Researcher: The target is the SUKH-3 immunity protein of a toxin-antitoxin system from Microbacterium keratanolyticum: MKPGSASDVSRVVERLRSAGWQHAPAPAPDANLPARLEGALPDAIAWVSSFGLLSNAAETTWFLSRDDYARADADGFAWDEFEVLSRDAADDPESLAAVAAFWRSHLPILQSVDGAYVYLAVRSDGAVVCGEEPEFEETTVVADSIGHLLDRIIAEPVVPGDIIDRLFFRSAV

The starting nanobody, numbered sequentially along the chain: QVQLVESGGGLVQAEGSLRLSCLVSGDVSLDVYMGWYRQAPGKQREFVARINGYDVTYYADSVRGRFTISKDNSKKTLYLQMGSLQPEDTAVYYCRLDLRRGYWGQGTQVTVSS

The two are predicted to dock like this:
């Protein structure tokens, strides 16, 4: 089954709702693609466009939706918050250039503030990686594609303590 | 329903001290980042300090060594202890709770006279 199909989205939503997540359907399509999504992989664009809200109940872990990439800041947690934090921590031109290069090739698709800052991003080769503070750019591959990530979310039983369990199925206490 | 209310601001002489408090109301976990930001007249709001769900703290360079962030989960209160205050610390201080929807308090004024 191709990544980002309606069947895959429905299965993930059902799985996450059974774990207490909130979901809202995608809004009517806007012709304008947010600038950050220009040139992103088609399956990444399809995924972020397939819902309007996908967040745990406590709002401490959430997937980014298409409209989130259009917002500069405002009242919410910014889609590029961890890139900004990493740039602010860099103290020389080489570090700044390395941060810029990393985030050009990594599209964040999930953010978590539960305990500490954690994210998932789609790398330019399609792999999904996990990064976390304090060294955001030191990542671990968690899936070889968005489709593989969705399969991992759906899969049972959850492996206790792995990143899928930590992000999606541990209750906020 | 989640509300943040700052208190403890006021007028203080240079080299003085103040302690700010931020009371969090509502049914929300405090095992997330909470922080203090400030905005001086005519300037953009800037980061001051933050503390995460594991009590790890971070400070802006301009306040490191002078300010201390802490929290008391049983009282649902975030604190900022400010020492060695200087006129450039004059600002409205805001607390923030990091969730998908960011929550801000209304702010408390700190004025440091020379």
């Amino acid at each position: 089954m191709k990544p980002g199909s309606a069947s895959d989205v429905s299965r993930v939503v059902e799985r996450l709702r059974s774990a207490g997540w909130q979901h809202a359907p995608a809004p009517a399509p806007d012709a304008n693609l947010p600038a950050r999504l220009e040139g992103a992989l088609p399956d990444a664009i399809a995924w972020v466009s397939s819902f309007g809200l996908l967040s745990n109940a406590a709002e401490t872990t959430w997937f980014l939706s298409r409209d989130d990439y259009a917002r500069a800041d405002a009242d919410g947690f910014a889609w590029d918050e961890f890139e900004v934090l990493s740039r602010d921590a860099a103290d020389d031109p080489e570090s700044l250039a390395a941060v810029a290069a990393f985030w050009r090739s990594h599209l964040p698709i999930l953010q978590s503030v539960d305990g500490a800052y954690v994210y998932l991003a789609v790398r330019s080769d399609g792999a999904v990686v996990c990064g976390e503070e304090p060294e955001f750019e030191e990542t671990t591959v968690v899936a070889d594609s968005i489709g593989h990530l969705l399969d991992r979310i759906i899969a049972e039983p959850v492996v206790p303590g792995d990143i899928i369990d930590r992000l999606f199925f541990r209750s906020a206490v | 329903q989640v509300q943040l209310v700052e208190s403890g601001g006021g007028l203080v002489q240079a080299e003085g001290s103040l302690r700010l408090s931020c009371l969090v109301s509502g049914d929300v976990s405090l095992d997330v980042y909470m922080g203090w930001y400030r905005q001086a007249p005519g300037k953009q709001r800037e980061f001051v300090a933050r503390i995460n769900g594991y009590d790890v703290t971070y400070y802006a360079d301009s306040v490191r060594g002078r300010f201390t962030i802490s929290k008391d989960n049983s009282k649902k209160t975030l604190y900022l202890q400010m020492g060695s205050l200087q006129p450039e610390d004059t600002a409205v201080y805001y607390c923030r709770l990091d969730l998908r929807r960011g929550y801000w308090g209304q702010g408390t004024q700190v004025t440091v006279s020379s």

Modeller: All structures and binding effects here are predictions from modelled interfaces, not measurements.

Researcher: Is the binder's R100W variant predicted to bind more or less tightly?

Modeller: Far less tightly. In CDR3, R100 lies against target L53, E59 and W62, with a backbone hydrogen bond to E59. Tryptophan yields no reliable complex, perhaps because its rigid rings cannot fit where a flexible chain does.

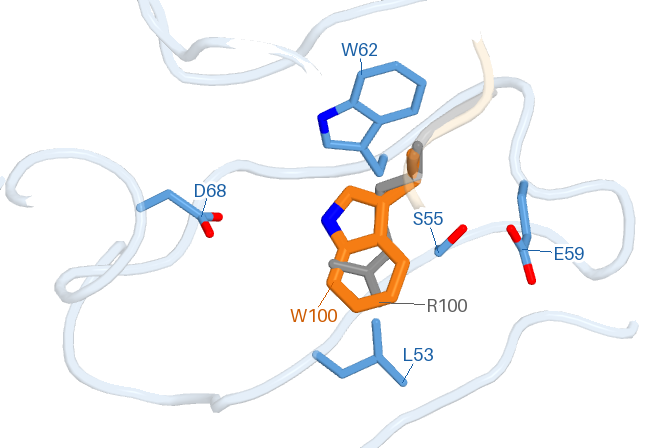
R100W near target L53, E59 and W62, with the old side chain gray, the new one orange and target residues blue. The close-ups each come from a single predicted structure, whose polar contacts are dashed; the text goes by what most predictions agree on, which may be fewer bonds.

Researcher: Does the binder do better with L99W, next door?

Modeller: No, predicted binding is worse. Residue 99 trades contact with target E59 for T60. Binder R96 gains a hydrogen bond to the target's G76 backbone and R100 a salt bridge to E59, so the contacts don't explain the decline.

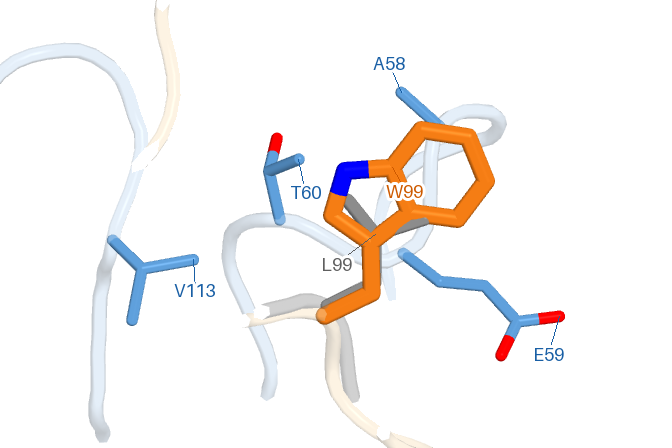
L99W near target E59 and T60.

Researcher: Should I prioritize R100D?

Modeller: No, predicted binding falls sharply, with no dependable pose. Aspartate is probably too short to reach target L53 and W62, and it brings negative charge close to E59.

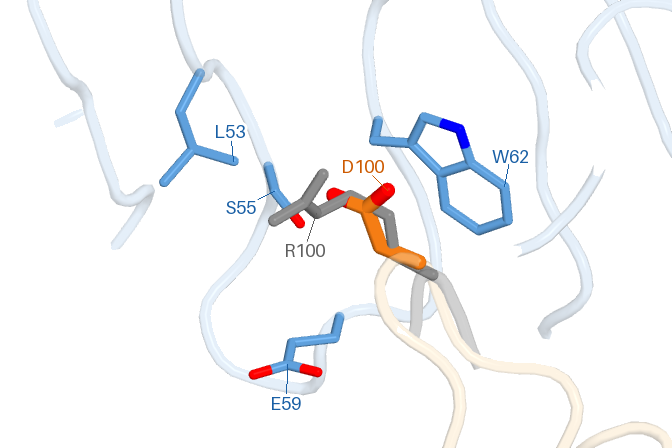
R100D near target L53, E59 and W62.

Researcher: Would N52D, in CDR2, improve the binder?

Modeller: Probably not; it looks far worse, and no convincing complex forms. N52 hydrogen-bonds to target E133. Aspartate has nearly the same shape, but cannot donate that bond and would likely repel the glutamate.

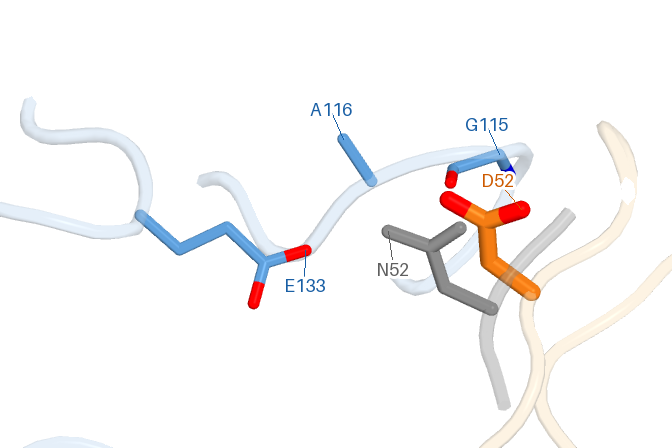
N52D near target E133.

Researcher: Are N52H, R100L and R101A together likely to harm binding?

Modeller: Yes, likely very harmful. They replace the side chains that hydrogen-bond to target E133, rest on L53 and W62, and form a salt bridge with E59, respectively. No trustworthy pose remains, and the blame cannot be divided.

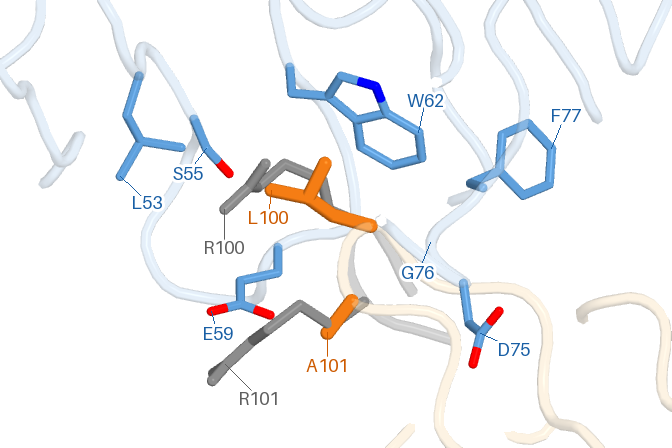
R100L and R101A near target L53, E59 and W62.

Researcher: What is the impact of Y33L, G53Y and R100I?

Modeller: Predicted binding drops steeply, again without a reliable pose. In the parent, CDR1's Y33 touches target Y117 and hydrogen-bonds to E133, while G53 bonds backbone to backbone with target G115. Disturbing either could matter, as could putting a branched side chain at 100.

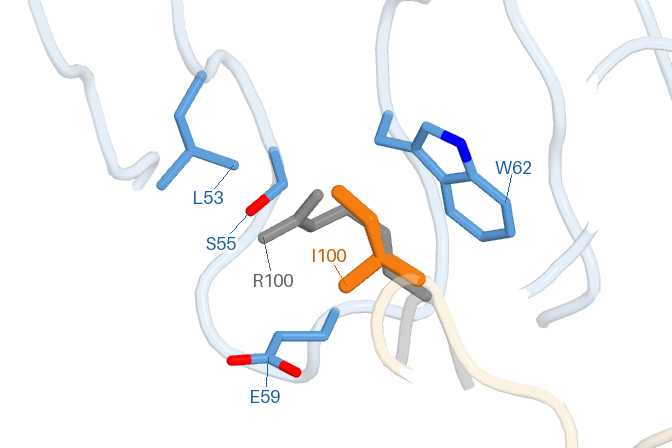
R100I near target L53, E59 and W62.

Researcher: Does R100M bind more or less tightly than the parent?

Modeller: About equally, by prediction, so the starting design remains the parent. Methionine keeps the contacts with target L53, E59 and W62, including the backbone bond, and adds S55. This suggests that a long, unbranched chain suffices without a charge.

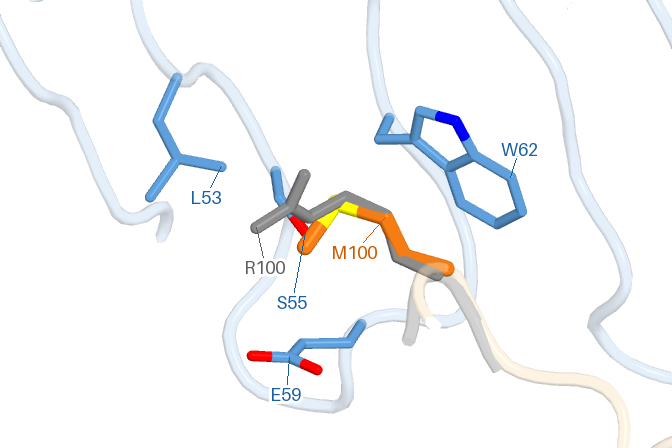
R100M near target L53, S55, E59 and W62.

Researcher: Is binding better with R100K?

Modeller: Yes, it is predicted to be better, and this becomes the parent. Lysine still lies on target L53 and W62. It stops packing on E59 but keeps that backbone bond, adds another to F77, and forms a salt bridge with D68. These new links plausibly outweigh CDR2's loss of the G53 bond and of Y54's contact with target A116.

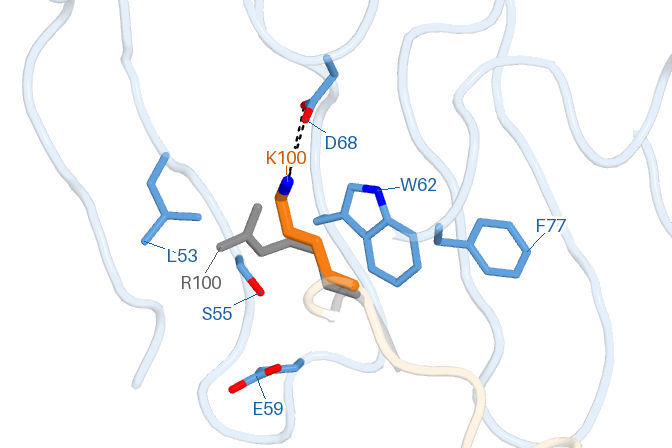
R100K near target L53, W62, D68 and F77.

Researcher: Should I prioritize Y54F?

Modeller: There is no particular reason to; predicted binding is unchanged. Either ring rests on target G115, so this CDR2 hydroxyl seems dispensable. New hydrogen bonds elsewhere bring no clear benefit, and Y54 stays.

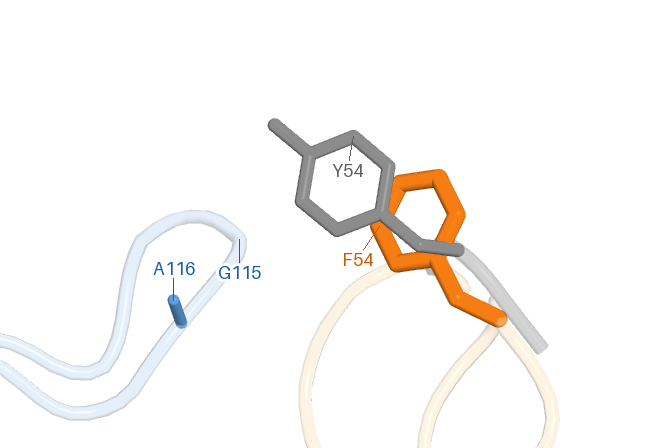
Y54F near target G115 and A116.

Researcher: Would Y33I make a better binder?

Modeller: Probably, yes, and it is carried forward. Tyrosine contacts target Y117 and E133, whereas isoleucine gives up E133 and nestles against V113, G115, A116 and Y117. A compact hydrophobic group seems to suit that largely nonpolar patch. Binder R50 now forms a salt bridge with E133, which may make up for the tyrosine's hydrogen bond.

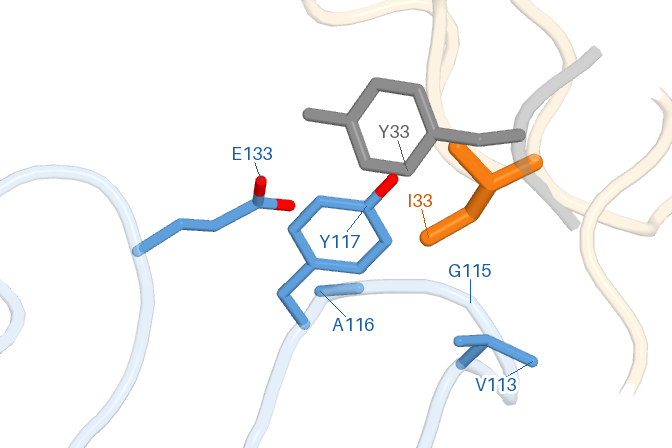
Y33I near target V113, A116, Y117 and E133.

Researcher: Is combining D31N, K100R and G102L likely to be harmful?

Modeller: No, likely beneficial, and this design is the new parent. In CDR1, D31 has no stable contact by this stage, while N31 makes a backbone bond with target G115. Arginine at 100 keeps both backbone bonds, with its salt bridge going to target E59 instead of D68. G102 only grazes the target, but leucine rests on F77 and bonds through its backbone to D75. Covering that aromatic ring may help, though no substitution can be credited alone.

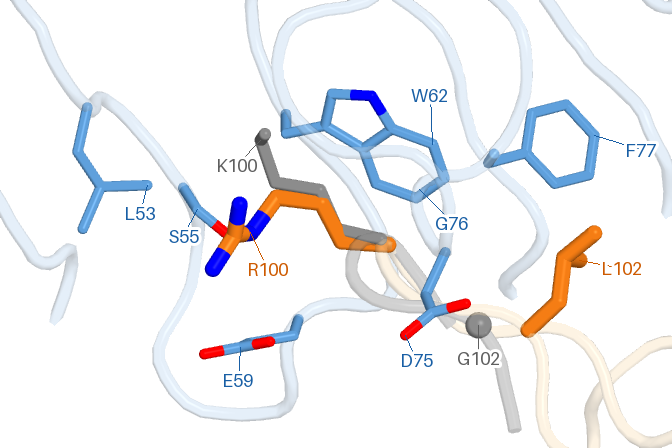
K100R and G102L near target E59, W62, D75 and F77.

Researcher: How do I33V, L99A and R101T affect binding?

Modeller: Predicted binding is essentially unaffected, so the parent stays. Valine keeps isoleucine's contacts with target V113, A116 and Y117, and adds a backbone bond to V113. Positions 99 and 101 now merely brush the target with either old or new residues, which may explain the tolerance.

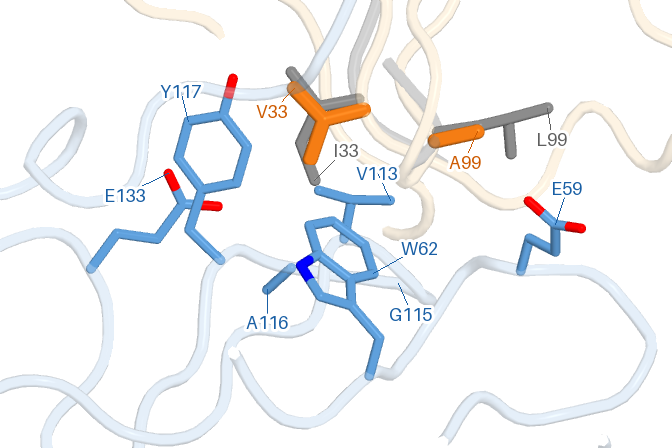
I33V and L99A near target E59, V113, A116 and Y117.

Researcher: Is L99F tighter or weaker than the parent?

Modeller: Neither; the prediction is about level. Phenylalanine settles on target T60, where leucine makes only glancing contact. Tryptophan also reaches T60 without benefit, so touching it seems to be worth little.

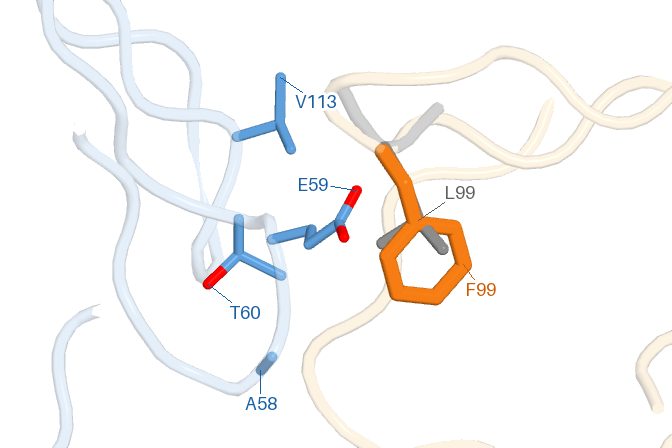
L99F near target E59 and T60.

Researcher: Does it bind better with D98S, R101P and L102F?

Modeller: No, it is predicted to be worse. Serine keeps D98's contact with target F77 but loses V113 and the hydrogen bond to Y117. Proline leans on E59, and phenylalanine extends its packing to D75 and G76. Elsewhere, binder R96 loses its salt bridge to target E81, and R100 leaves L53. The lost bonds or a proline-stiffened CDR3 could be responsible, but the substitutions cannot be separated.

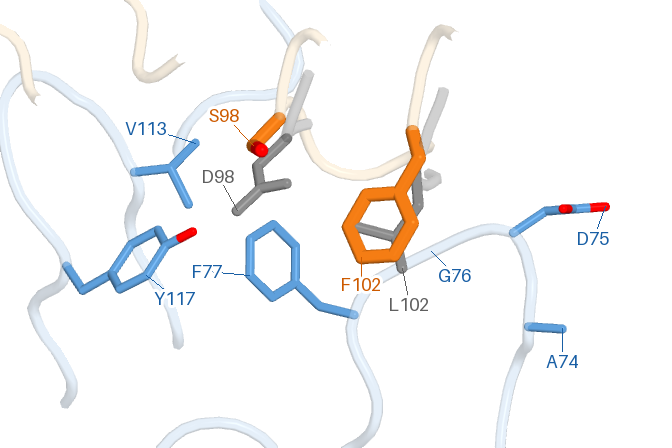
L102F and D98S near target D75, F77, V113 and Y117.

Researcher: Does R101Q deserve priority?

Modeller: Not especially; predicted binding holds steady. Arginine only skims target D75, G76 and F77, while glutamine hydrogen-bonds to D73. A bond at the edge of the interface may do little more than replace one to water.

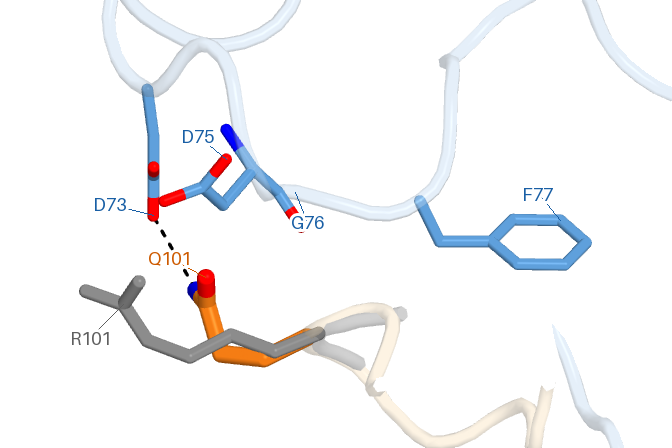
R101Q near target D73, D75, G76 and F77.

Researcher: Would V32Y be an improvement?

Modeller: Probably not; it looks unchanged. Valine in CDR1 touches target V113, and tyrosine finds no lasting contact. Neighbouring I33 still covers V113 and picks up G115, perhaps cushioning the loss.

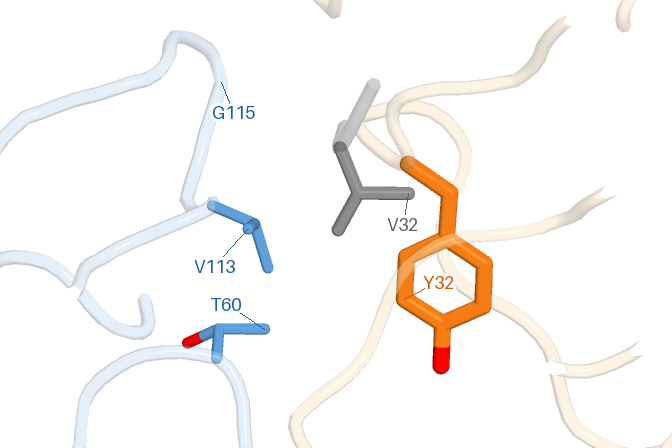
V32Y near target T60, V113 and G115.

Researcher: Is L99G likely to hurt?

Modeller: No, likely neutral. Glycine, like leucine, hardly meets the target, and small gains appear elsewhere, including a hydrogen bond from binder N31 to target D114. The side chain at 99 appears to contribute little in this parent.

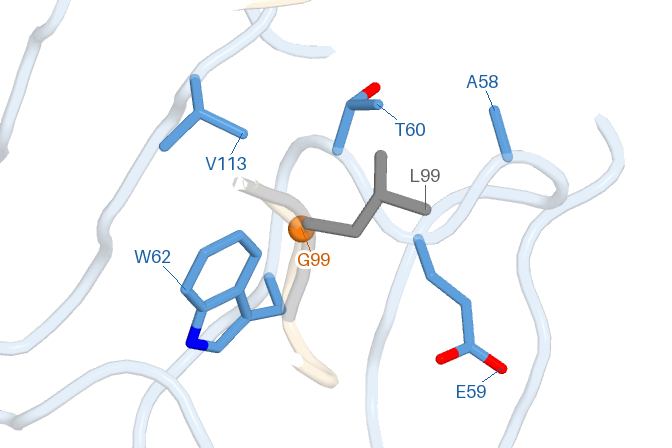
L99G near target E59, W62 and V113.

Researcher: Which design is best overall?

Modeller: The one carrying D31N, Y33I and G102L, with arginine restored at 100. It is predicted to bind far better than the start, with a confidently modelled interface: QVQLVESGGGLVQAEGSLRLSCLVSGDVSLNVIMGWYRQAPGKQREFVARINGYDVTYYADSVRGRFTISKDNSKKTLYLQMGSLQPEDTAVYYCRLDLRRLYWGQGTQVTVSS

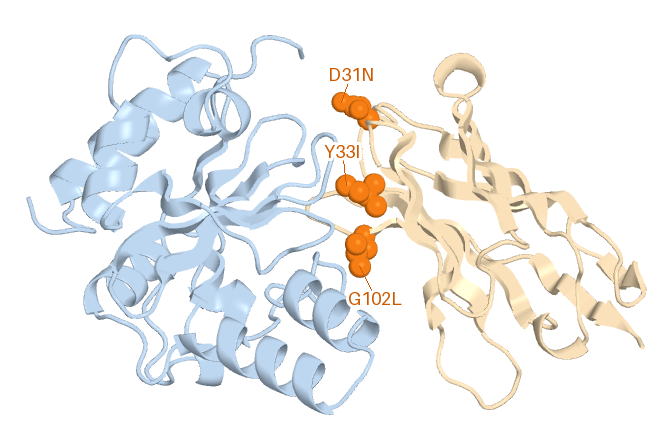
The final complex, with the target pale blue, the binder pale orange and side chains that differ from the start as orange spheres.

Researcher: What does this target want from a binder?

Modeller: The predictions favor a long, unbranched side chain at binder position 100, lying across target L53 and W62. Arginine and lysine can also pair with nearby acids, and methionine is tolerated. At 33, they favor a compact hydrophobic residue such as isoleucine against target V113, A116 and Y117.

Around these, the best model has binder N52 and R50 engaging target E133, R96 pairing with E81, and D98 hydrogen-bonding to Y117. Binder N31 and G53 make backbone bonds to target G115, and L102 covers F77, although their individual worth is unresolved.

Binder positions 32, 54, 99 and 101 look more forgiving. The predictions argue against aspartate at 52 or 100, where it would face target glutamates, against tryptophan at 99 or 100, and against combining D98S, R101P and L102F.